The target is a helix-hairpin-helix domain-containing protein from Pseudomonadota, or possibly one domain of it: MKKLVKILVAMMFAGSAWAAVDINTATQSELESVKGLGPSKAKAIIAYREKNGNFKSIEELDNVKGFGKSSIAKLRDELTVGSSRSSAKQENPGTKK

The starting antibody Fv, numbered sequentially along each chain: VH: EVQLQQSGAELVKPGASVKLSCTASGFTFTEYFTHWVKQRPEQGLEWIGRIIPSSGSTKYDPKFQGKATITADTSSNSAYLQLSSLTSEDTAVYYCSRDTLYSELFYWGQGTLVTVSA VL: DIQMTQSPSSLSASLGGKVTITCKASQDIDNDLAWYQHKPGKGPRLLIHYADKLAPGIPSRFSGSGSGRDYSFSISNLEPEDIATYYCLQDYDGSTFGGGTKLEIK

Predicted structure:
């Protein structure tokens, strides 16, 4: 039962398990799920993008308080910028909103 | 050969502005951060700020907010440091350097002397 | 911003001797700390990065250590070419140089 649940959860997030977390669109909860990102760093990412607009590259995390070269390098494989847009939002012509 | 070629010495009056250049060769300029550093004999080295040339995004030491403006022109592989409202405290040698997230400030320009004199 | 307090501001030592310079950060900087040598008329020279790693081409008589807020840099077997000013640089949030240490060799 627990193995089945873990498989189902992994299958539900198959794209996200292999895709890095998008720092422009992720919620605070999604950012905090990334190993090496605590609540403080997750809040800092969100505050930065709300004030300054979307990140254009991962290198721009160097602008965010609490991020330095070594911490960004450790997170590089876990984070991405804008490369994994939701197709459903753009490819759903019947969307009511 | 990695090179950062800086513009020549400047002699300027108080209250004026000056724009210094740093031209990259031997590497892909847009893949590196470009930094500016101020050197004064009694005050040592001070980091001014850096630019990410591909996006134009900048970061400054708070002491240089309003004093310094860093820009880049990717078509000429050049970064620029503009200093405004010059005073005697701006008399210094200014260096440019480069790094990435995975490297350090290893290569440096030759320095540009700015002298602010009434 | 992050302040770096470097000590001492100057020192004098004998050839073949050893010196130690310290830097204290105003907060934990997670070993994002480098050490530079600066001589007049030249750009700074990277000696140590990530607190304790030798830069390319730097002899092992240069060393660094520390963590958190407290960092040390040492030169052993002092040579005449070591006459210079030495700086730490934090790279955790922006960049901040320490105040420098002028080394004289008698």
């Amino acid at each position: 039962m627990k193995k089945l649940v873990k498989i189902l959860v992994a299958m539900m997030f198959a794209g996200s398990a292999w895709a890095a977390v998008d720092i422009n669109t992720a919620t605070q909860s999604e950012l905090e799920s990334v190993k090496g990102l605590g609540p403080s760093k997750a809040k800092a990412i969100i505050a930065y993008r709300e004030k300054n607009g979307n990140f254009k590259s991962i290198e721009e995390l160097d602008n965010v308080k609490g991020f330095g070269k070594s911490s960004i390098a450790k997170l590089r494989d876990e984070l991405t910028v804008g490369s994994s847009r939701s197709s459903a939002k753009q490819e759903n012509p019947g969307t009511k909103k | 050969e990695v090179q950062l070629q800086q513009s020549g010495a400047e002699l300027v009056k108080p209250g004026a502005s000056v724009k210094l250049s740093c031209t990259a060769s031997g590497f892909t300029f847009t893949e590196y951060f470009t930094h500016w550093v101020k050197q004064r004999p009694e005050q040592g080295l001070e980091w001014i700020g850096r630019i990410i040339p591909s996006s134009g995004s900048t970061k400054y030491d708070p002491k240089f907010q309003g004093k310094a403006t860093i820009t880049a022109d990717t078509s000429s592989n050049s970064a620029y440091l503009q200093l405004s409202s010059l005073t005697s405290e701006d008399t210094a040698v200014y260096y440019c350097s480069r790094d990435t997230l995975y490297s350090e400030l290893f290569y440096w320009g030759q320095g540009t002397l700015v002298t602010v004199s009434a | 911003d992050i302040q770096m307090t470097q000590s001492p501001s100057s020192l004098s030592a004998s050839l073949g001797g050893k010196v130690t310079i310290t830097c204290k950060a105003s907060q934990d900087i997670d070993n994002d700390l480098a050490w530079y040598q600066h001589k007049p008329g030249k750009g700074p020279r990277l000696l140590i990065h990530y607190a304790d790693k030798l830069a390319p081409g730097i002899p092992s008589r240069f060393s660094g250590s520390g963590s958190g807020r407290d960092y040390s840099f040492s030169i052993s077997n002092l040579e005449p070419e070591d006459i210079a000013t030495y700086y730490c640089l934090q790279d955790y949030d922006g960049s901040t140089f320490g105040g420098g240490t002028k080394l004289e060799i008698k």

All structures and binding outcomes here are computed predictions, not measurements.

## Variant 1

Does the VH Glu31Arg + Tyr32Asp + Glu104Gln variant hold onto the target as well as the starting design? Yes, it is predicted to hold far better, and it becomes the template for further swaps.

VH Glu31 has no lasting contact, whereas arginine lies against target Glu59, a plausible charge match despite nearby target Arg76. VH position 32 stays out of contact. VH Gln104 gives up a salt bridge to target Lys69, which still pairs with VH Asp99 and VL Asp91. The binder shifts, bringing VH Phe33 against that lysine too. No single swap can take the credit.

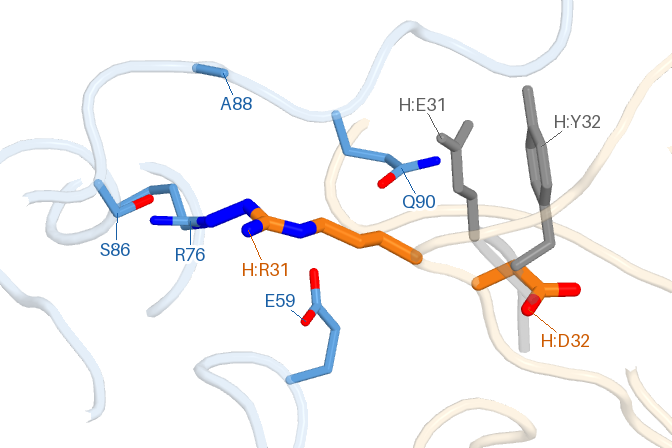
VH Glu31Arg + Tyr32Asp near target Glu59 and Arg76, with the old binder overlaid on the new pose, old side chains gray, new ones orange and target residues blue. In every panel, a dashed line is a polar contact in that particular model; the discussion ignores those that don't recur across predictions.

## Variant 2

If we swap in VH Thr30Pro + Ile52Val + Tyr102Leu, does the binder hold on any differently? Yes, it loses much of its predicted hold, so the template stays.

In the template, VH Ile52 rests against target Glu59 and Glu60, VH Tyr102 covers target Ala73, and VH Thr30 grazes target Gln90. The smaller valine and leucine may leave gaps, but the variant cannot be placed reliably enough to tell.

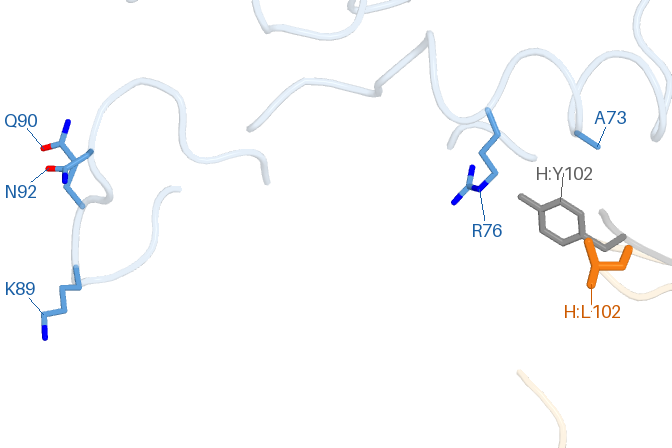
VH Tyr102Leu, with target Ala73 and Arg76.

## Variant 3

If we make VH Phe27Trp + Phe33Asn + Ser57Leu, do we lose affinity? Yes, predicted affinity falls sharply, and we keep the template.

The VH Phe33 ring sits among target Glu59, Asp62 and Lys69, a surface that a small asparagine probably cannot cover. Leucine lacks the hydroxyl with which VH Ser57 can hydrogen-bond to target Asn63, and tryptophan adds bulk where VH Phe27 meets target Pro93. No dependable pose emerges to check these ideas.

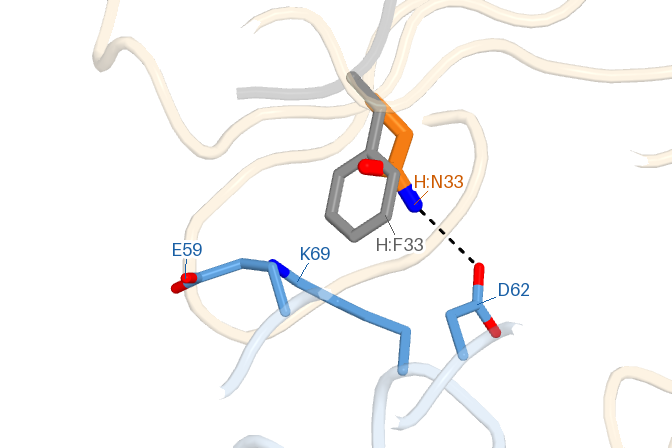
VH Phe33Asn, with target Glu59, Asp62 and Lys69.

## Variant 4

Is VH Leu101Tyr + VH Phe106Leu + VL Asp91Ser a gain-of-affinity change? No, it greatly reduces computed affinity and is dropped.

VH Leu101 fits against target Glu59 and Ile72, but in the shifted complex the larger tyrosine engages target Arg76 instead. VL Ser91 replaces a salt bridge to target Lys69 with a backbone hydrogen bond, and VH Ser103 loses its bond to that lysine. VH position 106 gives up only a faint touch on target Thr95. A looser hold around the lysine may outweigh a new salt bridge between VL Asp30 and target Lys74.

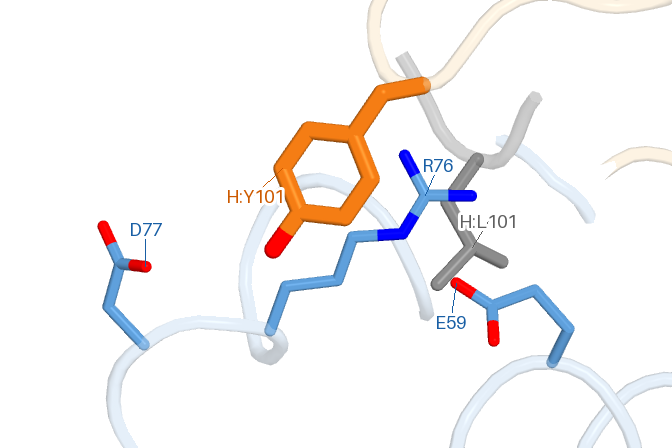
VH Leu101Tyr near target Glu59 and Arg76, with the old binder overlaid on the new pose.

## Variant 5

Does VH Ile52Thr + Phe106Asn + Tyr107Val make this a better or a worse binder? A far worse one, by prediction, so the template is unchanged.

The smaller, polar VH Thr52 loses isoleucine's packing against target Glu59 and Glu60, and VH Ser55 also stops leaning on the latter. Glutamates have nonpolar stems, which may explain why isoleucine suits this acidic patch. VH Val107 also loses tyrosine's hydrogen bond to the target Gly94 backbone, and VH Asn106 makes no lasting contact.

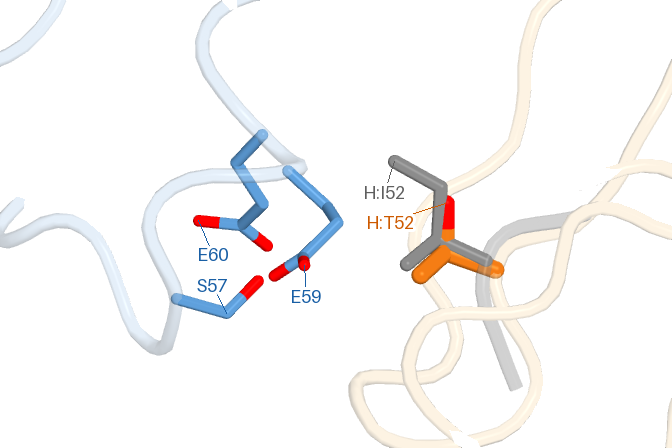
VH Ile52Thr, with target Ser57, Glu59 and Glu60.

## Variant 6

Would VH Ile52Leu + VH Tyr107Glu + VL Asp91Leu hurt the binder's grip? Yes, it is expected to weaken binding severely, and we discard it.

Leucine at VL position 91 cannot form aspartate's salt bridge to target Lys69. The other swaps alter the branching of the side chain against target Glu59 and Glu60 and remove the tyrosine bonded to target Gly94. Any of these could matter, since the variant's placement is uncertain.

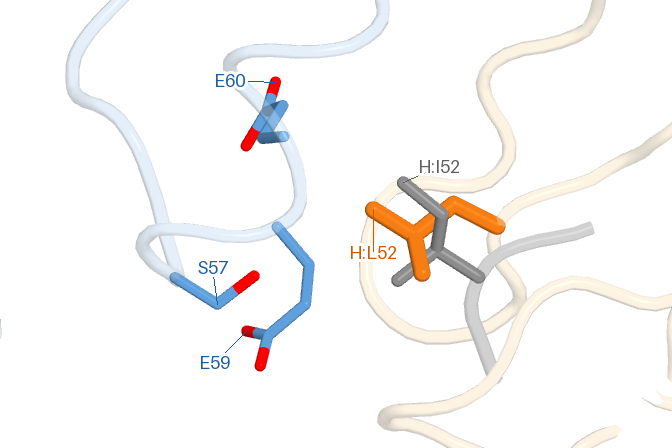
VH Ile52Leu, with target Ser57, Glu59 and Glu60.

## Variant 7

Does the VH Arg50His + Leu101Glu + Tyr102Asn variant still hold on as well as the template? No, its modelled hold is much weaker, and the template stands.

VH Arg50 forms a salt bridge with target Asp62 and a hydrogen bond with target Asn63. The shorter, mostly neutral histidine keeps neither. VH Glu101 leaves target Glu59 and Ile72 for Arg76, and VH Asn102 loses target Ala73. As the binder shifts, VH Asp99 and Ser103 lose their bonds to target Lys69. A new salt bridge from VH Lys59 to target Asp62 apparently cannot compensate.

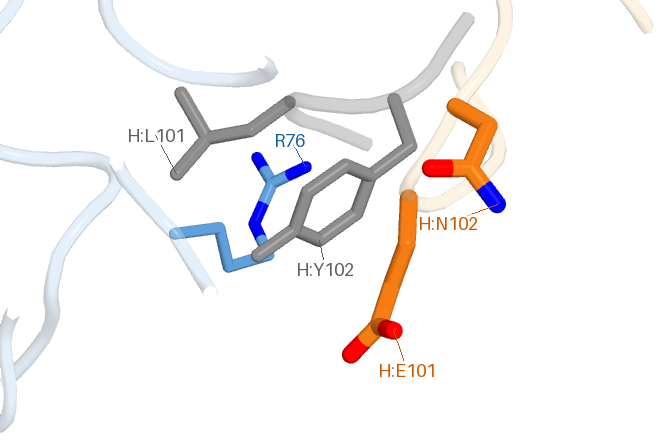
VH Leu101Glu + Tyr102Asn near target Arg76, with the old binder overlaid on the new pose.

## Variant 8

If we swap in VH Phe29Trp + Phe33Asp + Ser55Arg, does the hold change? Yes, the predicted hold weakens greatly, so these swaps are left behind.

The small VH Ser55 tucks against target Lys56 and hydrogen-bonds to target Glu60, where arginine may be too bulky. Aspartate at VH position 33 replaces the ring with a negative charge that target Glu59 and Asp62 could repel. VH Phe29 has no stable contact to lose. Without a trustworthy pose, these explanations remain tentative.

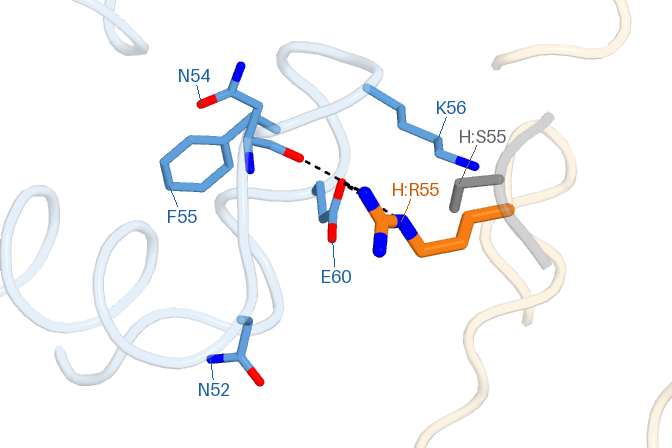
VH Ser55Arg, with target Phe55, Lys56 and Glu60.

## Variant 9

If we make VH Thr34Met + VH Phe106Pro + VL Asp93Ser, do we lose affinity? No, we gain predicted affinity, and this variant becomes the template.

None of the new residues touches the target steadily, and of the old ones only VH Phe106 brushes it, at Thr95. Their own contacts therefore do not explain the gain. The swaps may act indirectly through loop shape, since the binder settles differently: VH Ser57 meets target Glu60, VH Leu101 meets target Lys69, and VL Asp30 forms a salt bridge with target Lys74. Meanwhile, VL Asp32 loses its bonds to the backbone of target Lys69 and Ser70.

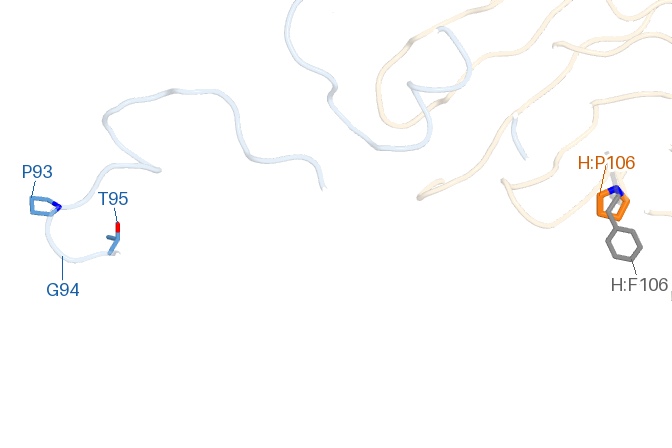
VH Phe106Pro, with target Pro93, Gly94 and Thr95.

## Variant 10

Is VH Arg50His + Thr58Gln + Lys59His a gain-of-affinity change? No, computed affinity drops steeply, and we keep the template.

VH His50 hydrogen-bonds to target Asp62 but lacks arginine's salt bridge and its bond to target Asn63. VH His59 bonds to that asparagine, giving up lysine's bond to the target Asp62 backbone. VH position 58 only skims the target either way. Hydrogen bonds alone seem a poor substitute for the charge pair.

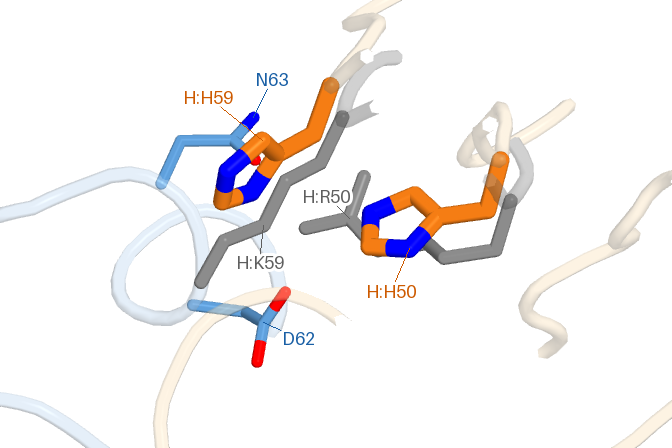
VH Arg50His + Lys59His, with target Asp62 and Asn63.

## Variant 11

Does VH Arg31His + VH Ile52Arg + VL Asp91Glu give a better or a worse binder? A much worse one in the prediction, so it is set aside.

On charge alone, arginine should suit target Glu59 and Glu60, and glutamate should suit target Lys69. Both are longer than the residues they replace, however, and may spoil the fit. Histidine may also lose VH Arg31's contact with target Glu59. The modelled complex is too uncertain to separate these effects.

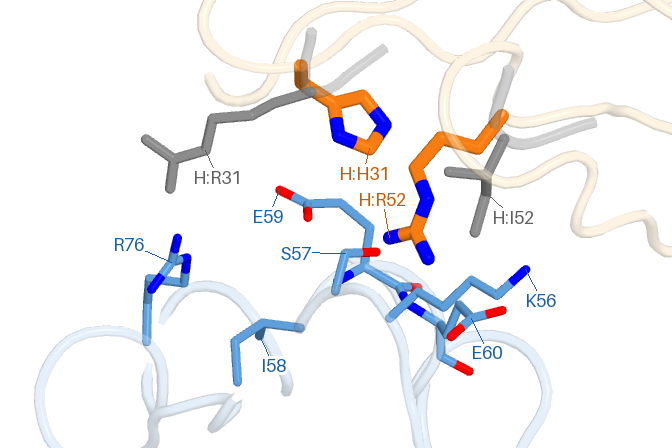
VH Arg31His + Ile52Arg near target Glu59, Glu60 and Arg76, with the variant overlaid on the template's pose.

## Variant 12

Would VH Phe33Met + Thr58Pro + Lys59Leu hurt the binder's grip? Yes, predicted binding is far weaker, and the template remains.

VH Met33 keeps the contact with target Asp62 but loses target Glu59 and Lys69, suggesting that the ring's breadth matters as well as its nonpolar character. VH Leu59 cannot make lysine's hydrogen bond to the target backbone, and VH Pro58 loses a light touch on target Asn63. VL Tyr50 and Tyr92 gain contacts, but the salt bridge from VL Asp30 to target Lys74 disappears.

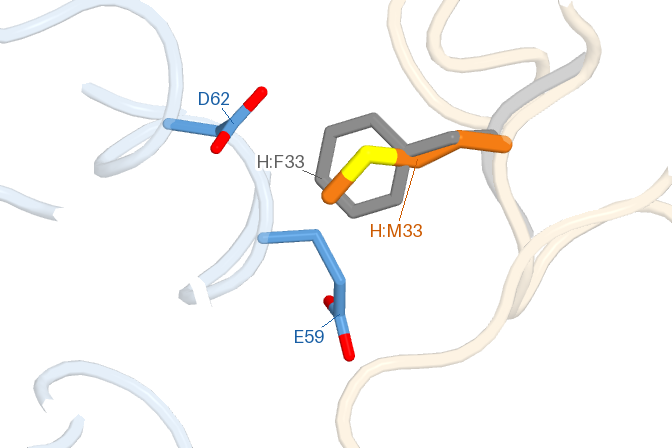
VH Phe33Met near target Glu59 and Asp62, with the old binder overlaid on the new pose.

## Variant 13

Does the VH Phe33Asp + VH Asp99Tyr + VL Asp91Ala variant still hold on as well as before? No, it is predicted to hold far less well and is not kept.

In the template, these residues surround target Lys69, the ring lying against it and the aspartates pairing with its charge. The swaps probably dismantle that pocket, although no reliable pose shows the result.

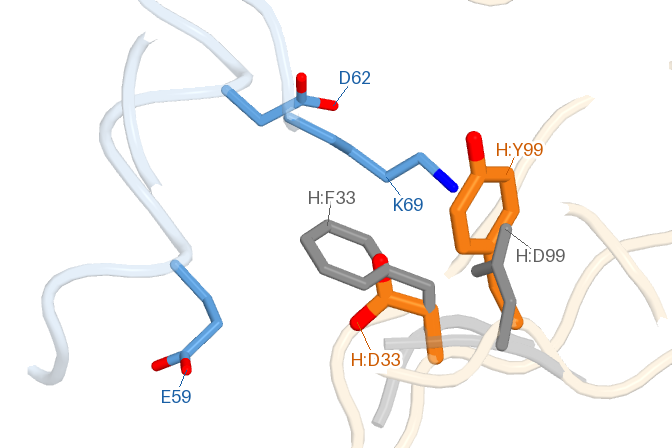
VH Phe33Asp + Asp99Tyr near target Glu59, Asp62 and Lys69, with the variant overlaid on the template's pose.

## Variant 14

If we swap in VH Arg31Glu + Thr58His + Ser103Trp, does the binder hold on any differently? Yes, its predicted hold is weaker, so the template stays.

In the shifted complex, the restored VH Glu31 forms a salt bridge with target Arg76 but also presses against the like-charged target Glu59, which may cost more than the bridge earns. VH Trp103 keeps the backbone bond to target Lys69 and adds packing against target Asn92 and Pro93, while VH His58 loses a marginal contact. Added contacts do not guarantee a better prediction.

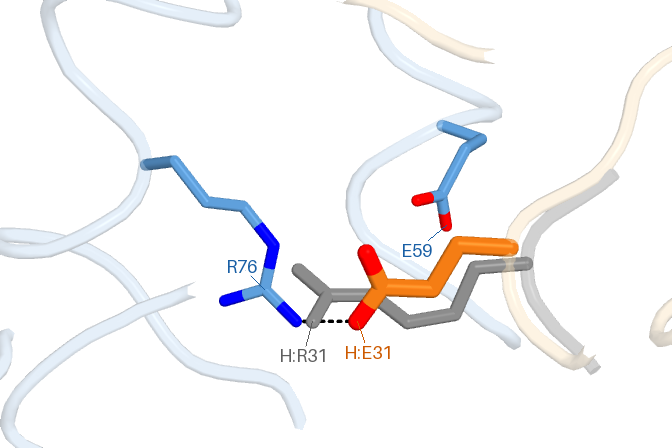
VH Arg31Glu near target Glu59 and Arg76, with the old binder overlaid on the new pose.

## Variant 15

If we make VH Arg31Lys + Phe33Arg + Ser57Ala, do we lose affinity? Yes, modelled affinity falls a long way, and we retain the template.

VH Lys31 loses arginine's contact with target Glu59 yet stays near the positive target Arg76. VH Arg33 gains a salt bridge to target Asp62 but lies against target Lys69, which probably repels it. VH Ala57 loses the hydrogen bond to target Asn63, while target Glu60 loses its packing with VH Ile52 and its bond to VH Ser55.

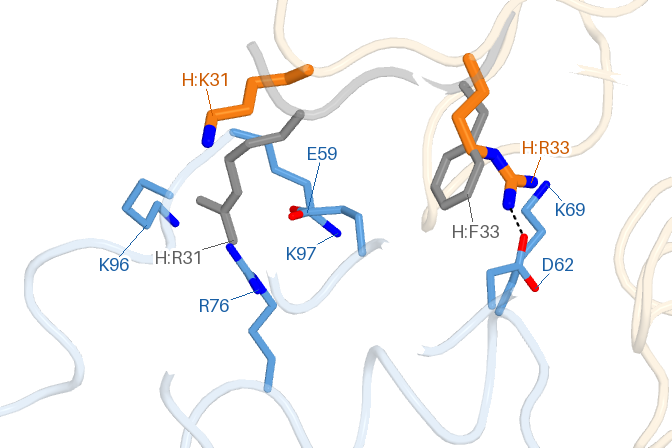
VH Arg31Lys + Phe33Arg, with target Glu59, Asp62, Lys69 and Arg76.

## What the predictions favor

The best design is variant 9, carrying VH Glu31Arg + Tyr32Asp + Thr34Met + Glu104Gln + Phe106Pro and VL Asp93Ser. It is predicted to bind far better than the starting design, with moderate confidence in its interface.

Its sequence: VH: EVQLQQSGAELVKPGASVKLSCTASGFTFTRDFMHWVKQRPEQGLEWIGRIIPSSGSTKYDPKFQGKATITADTSSNSAYLQLSSLTSEDTAVYYCSRDTLYSQLPYWGQGTLVTVSA VL: DIQMTQSPSSLSASLGGKVTITCKASQDIDNDLAWYQHKPGKGPRLLIHYADKLAPGIPSRFSGSGSGRDYSFSISNLEPEDIATYYCLQDYSGSTFGGGTKLEIK

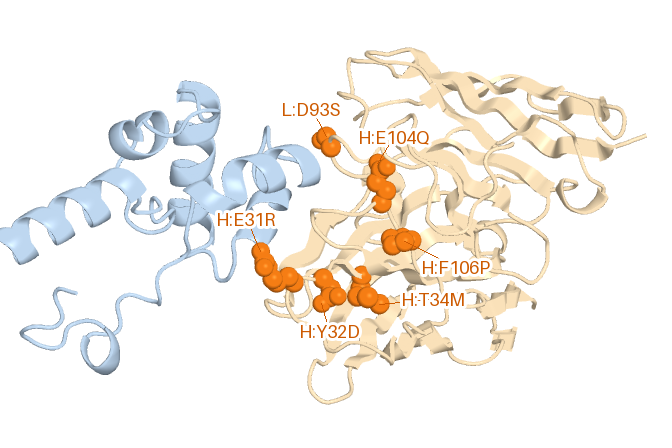
The whole final complex, with the target pale blue, the binder pale orange and side chains that differ from the start as orange spheres.

Because the swaps come in groups, preferences at single positions are inferences. The predictions favor enclosing target Lys69 with short acids at VH 99 and VL 91, an aromatic ring at VH 33 and the backbone of VH 103. An acid at VH 104 appears dispensable.

Across target Glu59, Glu60, Asp62 and Asn63, they favor arginines at VH 31 and 50, lysine at VH 59, isoleucine at VH 52 and small hydrogen-bonding serines at VH 55 and 57. VH Leu101 and Tyr102 supply nonpolar cover for target Ile72 and Ala73, while VL Asp30 and Asp32 offer polar partners to target Lys74 and Ser70.

The predictions argue against removing the charge pairs at VH 50, VH 99 or VL 91, reshaping the packing residues, or putting a charge at VH 33, where both acidic and basic target residues lie close. They favor keeping this core intact and varying the positions around it.